# Designing a minibinder against LptB

The target is the bacterial lipopolysaccharide export system ATP-binding protein LptB.

Target sequence: MAVIQATGLRKQYGSREVVCGVSLNVKQGEIVGLLGPNGAGKTTTFYMLIGIVKPNAGEVQLDDLSISDWPLHERARIGLSYLPQESSVFKKLTVTQNLQMILEHVGLSKKAQQARAQELLEEFGITHIADSYAMHLSGGERRRLEIARALIRAPKFILLDEPFAGIDPLAVDDIQEIIKKLRDKGIGVLISDHNVRETLNICDRAYLVYEGRVILEGTPEAIVADPKARSVYLGEGFCL

Starting binder sequence: DIEKEFKEAVKELAKREGEKLGREVLEVKKEAKKKYKNEEDYEDFLRALKPYVEMGLVEPAIKFLKKFLKHLQ

In silico complex, binder last:
């Protein structure tokens, strides 16, 4: 069971230090939420874990291996997958072709590739649209395809950037259930999203970042009950 | 501006993984621009490809997409 560990991360842009010694971890088989108001350092912290932003200080490790200086593609090779907020499906390819594009290059026979594609289609409930062009998918169907495609390379961790943004409210439950399936497969999931309720409803624990620092770590219940979290982030009337 | 963001991502890819791969990605970009007559569809193609460039997973995608674009229309 692998662990991503961030220790004392710092990031400064010009004279403004936006991340001021953030530490956190994500374990395989766990959903972790990264929460905080705009400008709190949440997004910068998330991108430092992904490898898009280089920290000025601190360390990122996968188990005992320091990956702080590794770019995203090196982290991807050891099992850290990243799903951006923007659509990444190829709209003029079919659902199956979006999967096949990756499957052709993972060392499987053609028969095994077809079997794997069918397994992913069934698992994610998109078999009925397998021959549809991706341009015709709903936001929820598209997100399901994106996640299914990410599983082809068997990641240890999936870092989700704003997975609920732009998703039809009726489809949010489906996306939450898919993320829970990733955890149940032993995948470590980190979520950064502005939709606090949707995130807290599925995470096992969360970090609240405020003014560049982690001010609280805990279960969703502990965070909702915390007076500081209510005062500076959730609002006093917040309920799950 | 996706065009500028994509070119920057390819520039970083070329520095990390070699100029040859960078050129292959730019050739796919050029072919896509030629094959997609709608500017929005072309930009959507770039948005879909950019994460693979950024994550260093572009090589398999490029091989598949070269074949796809060759036979498009």
């Amino acid at each position: 069971m692998a662990v991503i560990q961030a220790t004392g991360l710092r990031k400064q842009y010009g004279s403004r230090e936006v991340v001021c010694g953030v530490s956190l971890n994500v374990k395989q088989g766990e959903i972790v939420g990264l929460l905080g108001p705009n400008g709190a350092g949440k997004t910068t912290t998330f991108y430092m874990l992904i490898g898009i932003v280089k920290p000025n200080a601190g360390e990122v490790q996968l188990d005992d291996l320091s990956i702080s200086d590794w770019p995203l593609h090196e982290r991807a090779r050891i099992g850290l997958s990243y799903l951006p907020q923007e659509s990444s499906v190829f709209k003029k390819l079919t659902v199956t072709q979006n999967l096949q594009m990756i499957l052709e290059h993972v060392g499987l026979s053609k028969k095994a590739q077809q079997a794997r594609a069918q397994e992913l289609l069934e698992e994610f409930g998109i078999t009925h649209i397998a021959d549809s062009y991706a341009m015709h998918l709903s936001g929820g169907e598209r997100r399901r395809l994106e996640i299914a495609r990410a599983l082809i390379r068997a990641p240890k961790f999936i870092l989700l950037d704003e997975p609920f943004a732009g998703i039809d409210p009726l489809a949010v439950d489906d996306i939450q259930e898919i993320i829970k399936k990733l955890r149940d497969k032993g995948i470590g999931v980190l979520i950064s999203d502005h939709n606090v309720r949707e995130t807290l409803n599925i995470c096992d624990r969360a970090y609240l970042v405020y003014e560049g620092r982690v001010i609280l770590e805990g279960t969703p219940e502990a965070i909702v009950a915390d007076p500081k979290a209510r005062s500076v982030y959730l609002g006093e009337g917040f309920c799950l | 501006d996706i065009e500028k963001e994509f070119k920057e991502a390819v520039k970083e890819l070329a520095k990390r993984e070699g100029e040859k791969l960078g050129r292959e990605v730019l050739e796919v970009k050029k072919e896509a621009k030629k094959k997609y007559k709608n500017e929005e569809d072309y930009e959507d193609f770039l948005r879909a490809l950019k994460p693979y460039v950024e994550m260093g997973l572009v090589e398999p995608a490029i091989k598949f997409l070269k074949k796809f674009l060759k036979h498009l229309q």

All structures and binding changes described here are computed predictions, not laboratory measurements.

## 1. What does G56M do to the starting design?

The design ranks far better and becomes the reference, the design that later mutations build on and are compared with. In binder helix 3, G56 only grazes target H73, whereas methionine lies against target P84 and S88. A long, flexible nonpolar side chain probably helps by covering surface that glycine cannot reach. In helix 1, binder E17 takes over from R16 in hydrogen bonding to target H73, and R16 moves to target I52.

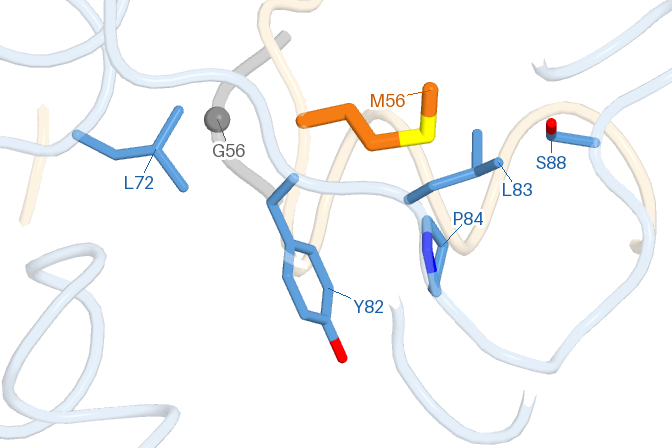
G56M with target L72, Y82, L83, P84 and S88, the old binder overlaid on the new pose, with the old side chain gray, the new one orange and target residues blue. Here and below, any dashes link polar atoms that lie close in one sampled model; some don't hold up in repeat predictions, and the text doesn't count them.

## 2. How does K67A fare?

It ranks far worse, so the lysine stays. K67, in binder helix 4, forms a salt bridge with target E104, while the short, uncharged alanine keeps no steady contact. Losing that charge pair is the likeliest cause, although several contacts elsewhere also rearrange.

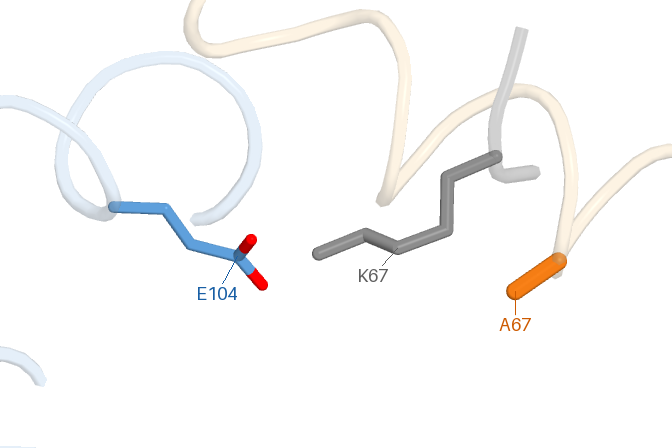
K67A beside target E104.

## 3. What happens when R47D reverses a charge?

The modelled interface deteriorates sharply, and the mutation is dropped. R47, in binder helix 3, only brushes target S87, yet with aspartate the binder cannot be placed with any confidence. So faint a contact does not explain the result. Repulsion from nearby target E86 is possible, but there is no reliable pose to show it.

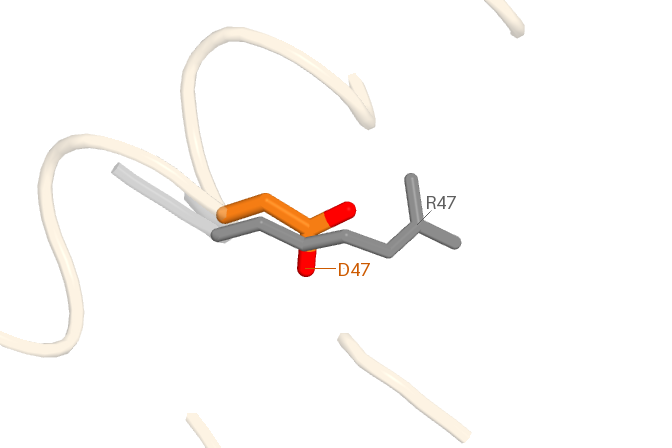
R47D, with no target residue close enough to draw.

## 4. What follows from removing a side chain with L57G?

This design ranks better and becomes the reference. The binder's loop residue L57 rests against target H73, A76 and R153, whereas glycine only skims H73, and the pose shifts. Binder R16 leaves target I52 to meet P71 and hydrogen bond to the backbone of D69, and binder A48 regains a contact with target S88. The salt bridge from binder D41 to target K92 is lost. Glycine's small size and backbone freedom may let the neighbouring helices settle more favorably.

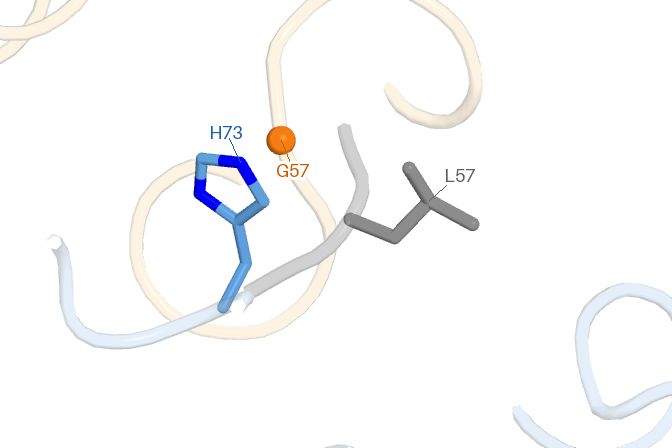
L57G near target H73, with the old binder overlaid on the new pose.

## 5. How does R16A+Y36F+L49M+E54R compare?

It ranks about the same, and the reference stands. A16 gives up the arginine's contacts with target D69 and P71, and F36, in a binder loop, loses the tyrosine's contact with target K92. In helix 3, M49 still meets target F90, and R54 keeps both the contact with target I52 and the backbone hydrogen bond to H73. Binder D41 recovers its salt bridge with target K92. Either the lost contacts matter little or the changes offset one another.

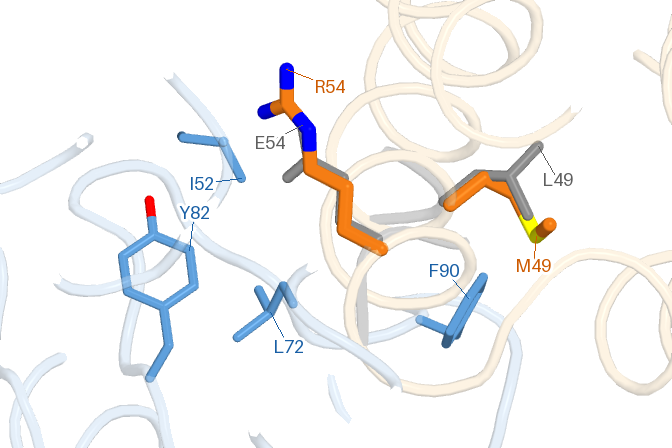
E54R and L49M with target I52, L72, Y82 and F90.

## 6. What comes of D41E+P51H+V58L+F68Y?

The modelled interface improves, and all four mutations enter the reference. In binder helix 3, the longer E41 reaches target K92 for a salt bridge that D41 is not holding. P51 touches only target P84, while the histidine ring spreads across Y82, P84 and S88. In helix 4, position 58 has no steady contact before or after, and Y68 leans on target L93 as phenylalanine does. Binder Y52 also gains a hydrogen bond to target H105. The wider packing and new polar contacts are plausible contributors, but no single mutation can take the credit.

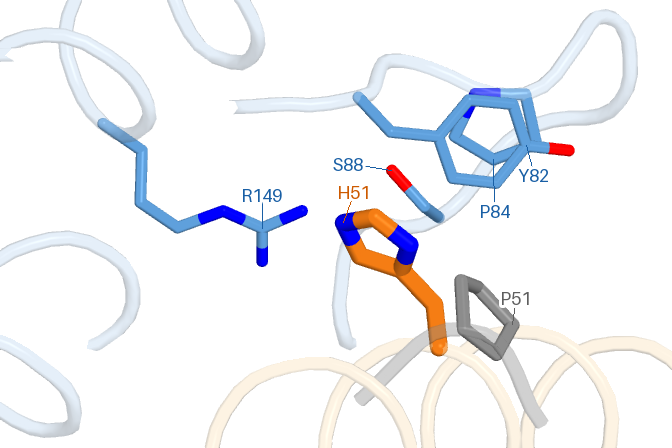
P51H with target Y82, P84, S88 and R149.

## 7. What is the effect of E59M?

The ranking hardly moves, so the mutation is not kept. Neither glutamate nor methionine at this helix 4 position holds a contact with the target, which may be why the charge is dispensable. A salt bridge appears between binder R16 and target E74 without evident benefit.

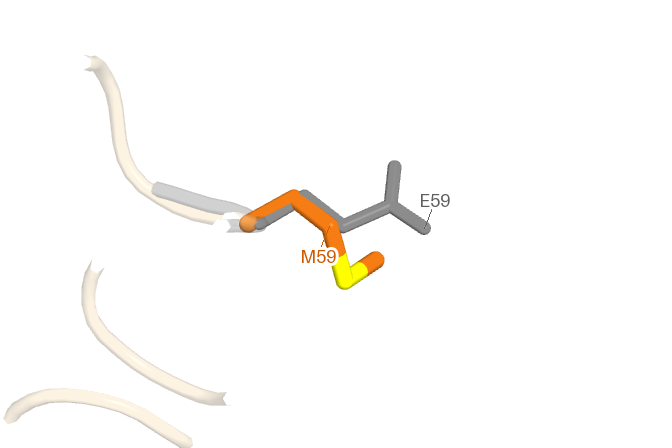
E59M, with no target residue near enough to show.

## 8. What does E54R do on its own?

It ranks level with the reference and is set aside. Binder position 54 bonds to target H73 backbone to backbone, a link that either side chain allows. Arginine adds contact with target I52, and salt bridges form from binder R16 to target E74 and from binder K50 to target E86. Such pairs often yield little when water competes for the charges, which could apply here.

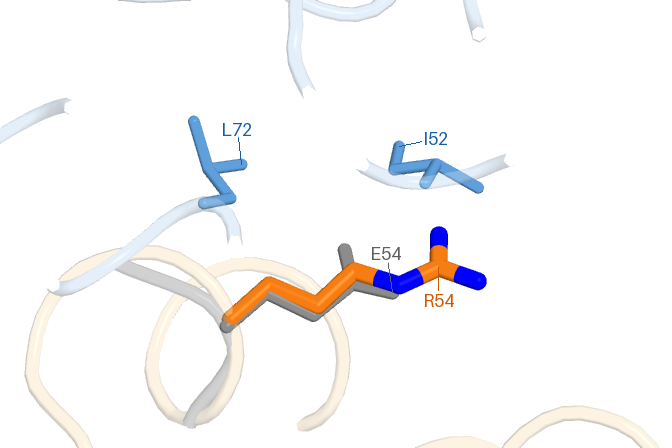
E54R beside target I52 and L72.

## 9. How does the charge reversal K20E turn out?

The modelled interface is essentially unchanged, and K20 stays. This position in binder helix 2 has no steady target contact with either charge. Binder R16 again pairs with target E74, and again the ranking does not respond.

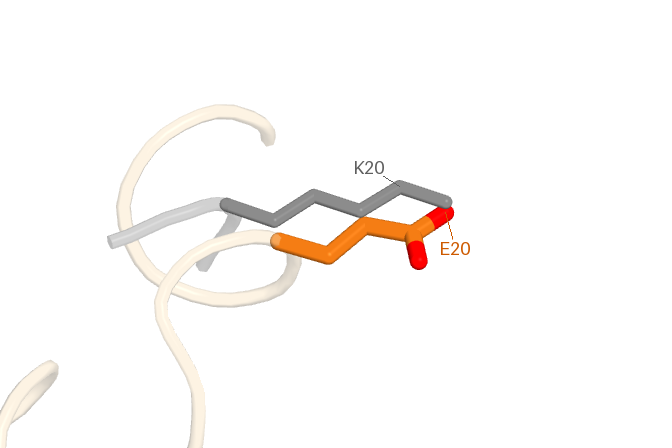
K20E, with no target residue within drawing range.

## 10. Where does E17D+Y52Q+E54D+Y68F rank?

It ranks about even with the reference, which is retained. The shorter D17 loses the hydrogen bond to target H73 and scarcely reaches it. Q52 still touches target F90 and I102, but lacks the tyrosine's packing against M101 and its hydrogen bonds to H105 and the M101 backbone. D54 preserves the backbone link to target H73.

Meanwhile, F68 adds target F90 to its contact with L93, and binder F64 gains target I102 and H105. This extra packing from helix 4 may make up for the losses.

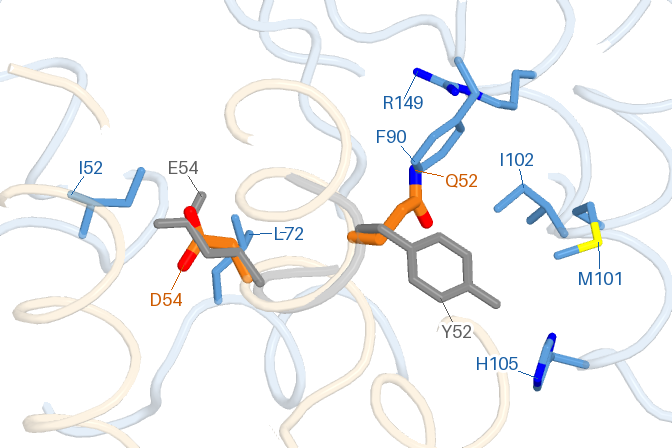
Y52Q and E54D with target I52, L72, F90, M101, I102, H105 and R149.

## 11. What happens with R16K+K37E+E41D+Y52F?

There is no clear change in rank, and none of the mutations is adopted. K16 loses the contacts with target D69 and P71, D41 loses the salt bridge to target K92, and binder loop position 37 has no steady contact either way. Without a hydroxyl, F52 makes neither of the tyrosine's hydrogen bonds, but its ring still sits against target F90, M101 and I102. These particular polar links therefore appear dispensable, at least in this combination.

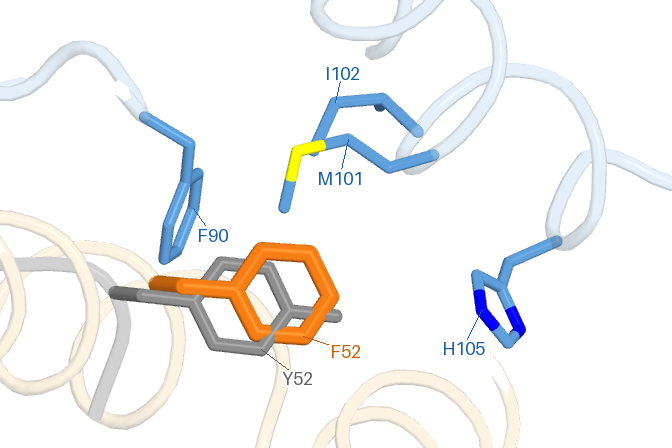
Y52F among target F90, M101, I102 and H105.

## 12. How does K35S+R47K+A48N+L49V fare?

The design ranks worse and is discarded. Binder position 35, in helix 2, still only grazes target K92, and K47 keeps the salt bridge that R47 now makes with target E86. A48 fits against target S88, V89 and F90, whereas asparagine trades the V89 packing for a hydrogen bond to its backbone. V49 still touches target F90, but binder Y52 no longer does. A larger polar residue beside a shorter, branched one may disturb the fit around F90, though the mutations' effects cannot be separated.

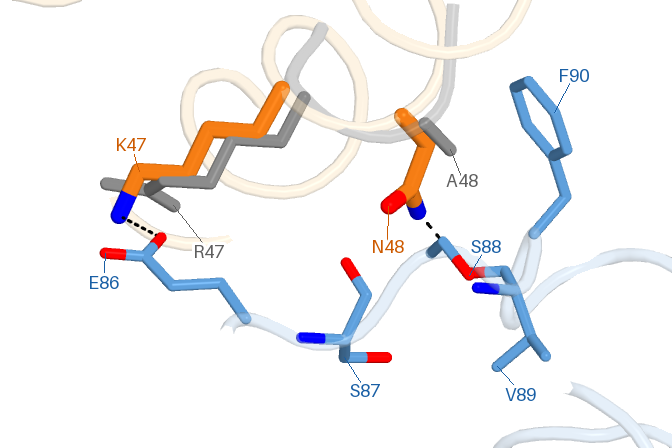
A48N and R47K along target E86, S87, S88, V89 and F90.

## 13. What does replacing a proline through P60Q do?

The modelled interface holds steady, and P60 remains. At this helix 4 position, both residues lie against target H105, and the glutamine adds a hydrogen bond to it. Binder L49 loses its contact with target F90, so a small gain and a small loss may cancel.

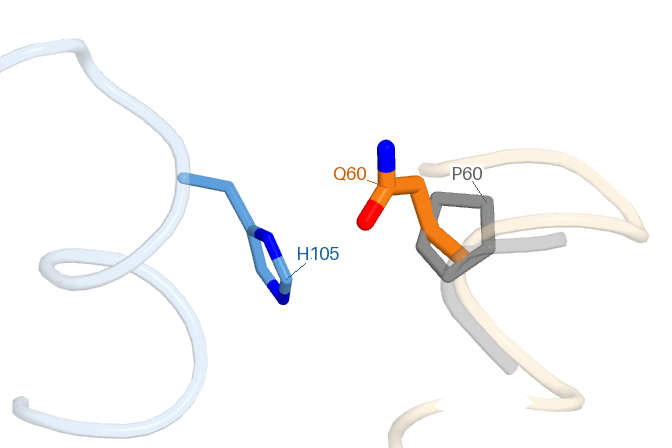
P60Q beside target H105.

## 14. What comes of adding a hydroxyl with A61S?

The ranking is much the same, so the reference keeps alanine. Neither small residue makes a steady target contact from this spot in binder helix 4, and the hydroxyl finds no lasting partner on LptB.

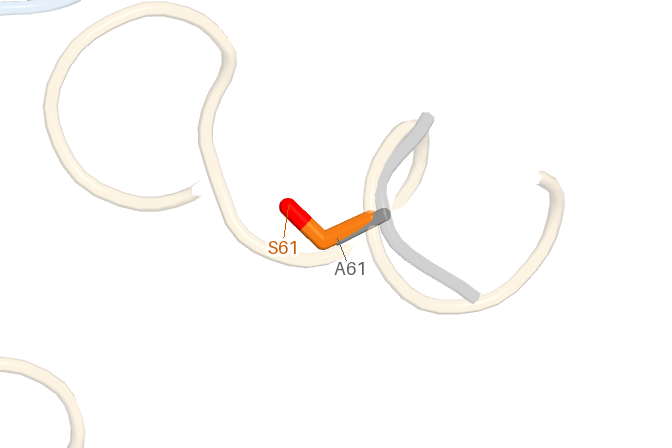
A61S, with no target residue close enough to include.

## 15. How does L49Y compare?

It ranks alongside the reference and is not carried forward. Like leucine and methionine at this position, tyrosine meets target F90, suggesting that several large side chains can serve. Elsewhere, binder L13 gains contact with target P71, while binder A48 loses target V89.

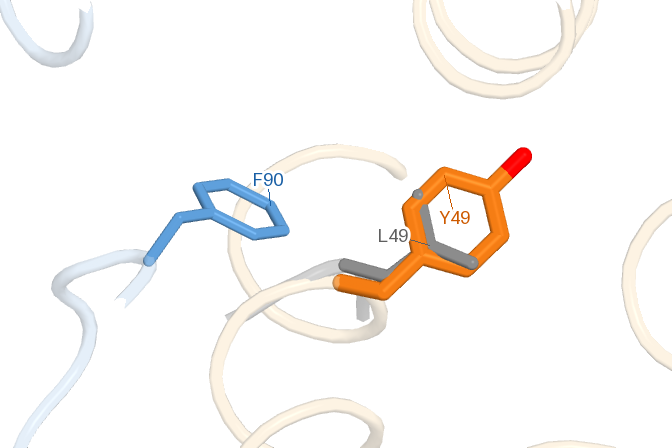
L49Y next to target F90.

## 16. What is the effect of E17T+H51Y+Y52R+F64Y?

The modelled interface deteriorates, and the reference stands. T17 loses the hydrogen bond to target H73. Y51 keeps the histidine's contacts, adding target R149 and a hydrogen bond to the backbone of target Y82. R52 holds on to target M101 but loses F90, I102 and H105. Y64 leaves target F90 and L93 for packing and hydrogen bonds with E104 and H105.

Binder L49 also parts from target F90. The new hydrogen bonds may be a poor exchange for covering that hydrophobic ring, although no one mutation can be blamed.

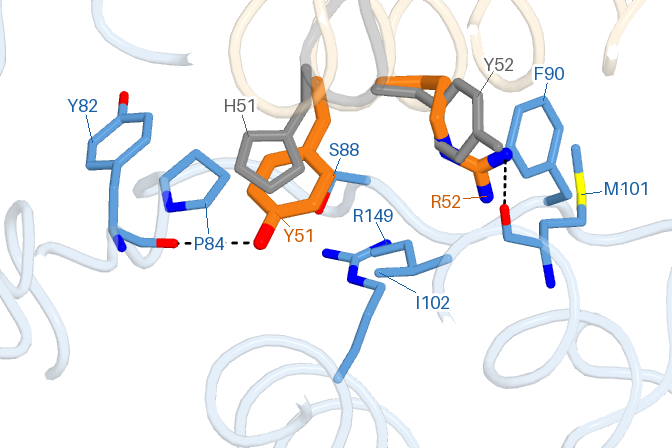
H51Y and Y52R with target Y82, P84, S88, F90, M101, I102 and R149.

## Which design ranks best overall?

Design 6 does. It carries D41E+P51H+G56M+L57G+V58L+F68Y, ranks far better than the start and has a confidently predicted interface.

Final binder sequence: DIEKEFKEAVKELAKREGEKLGREVLEVKKEAKKKYKNEEEYEDFLRALKHYVEMMGLEPAIKFLKKYLKHLQ

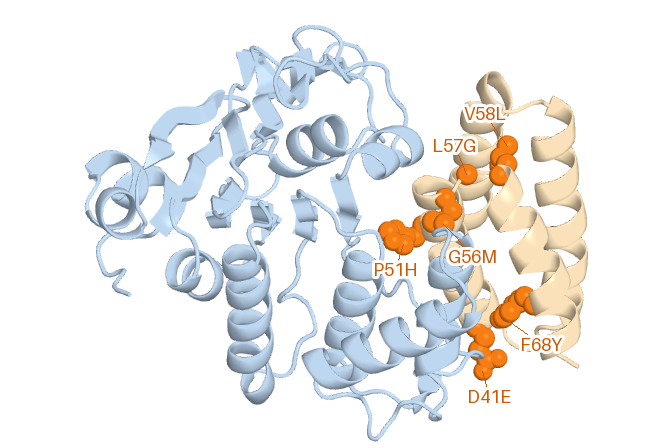
The final complex, with the target pale blue, the binder pale orange and side chains that differ from the start as orange spheres.

## What does LptB want from a binder?

The predictions favor nonpolar cover over target F90, L93, M101 and I102, supplied by binder F45, A48, L49, Y52, F64 and Y68. Position 49 accepts leucine, tyrosine or, in a combined design, methionine. Position 52 tolerates phenylalanine or glutamine in the combinations tried. Both combined designs that rank worse pull position 52 away from target F90, so changes that uncover this ring seem best avoided.

The clearest single gains come from methionine at binder position 56, which ends up against target I102, H105 and R153, and from glycine in place of leucine at 57. Histidine at 51 extends the packing over target Y82, P84 and S88, though its benefit is not isolated.

The predictions also favor positive side chains at binder positions 67 and 47, facing target E104 and E86, and strongly disfavor alanine at the first and aspartate at the second. Extra salt bridges elsewhere, and mutations at binder positions 20, 59 and 61, which lack steady target contact, bring no clear gain in predicted binding.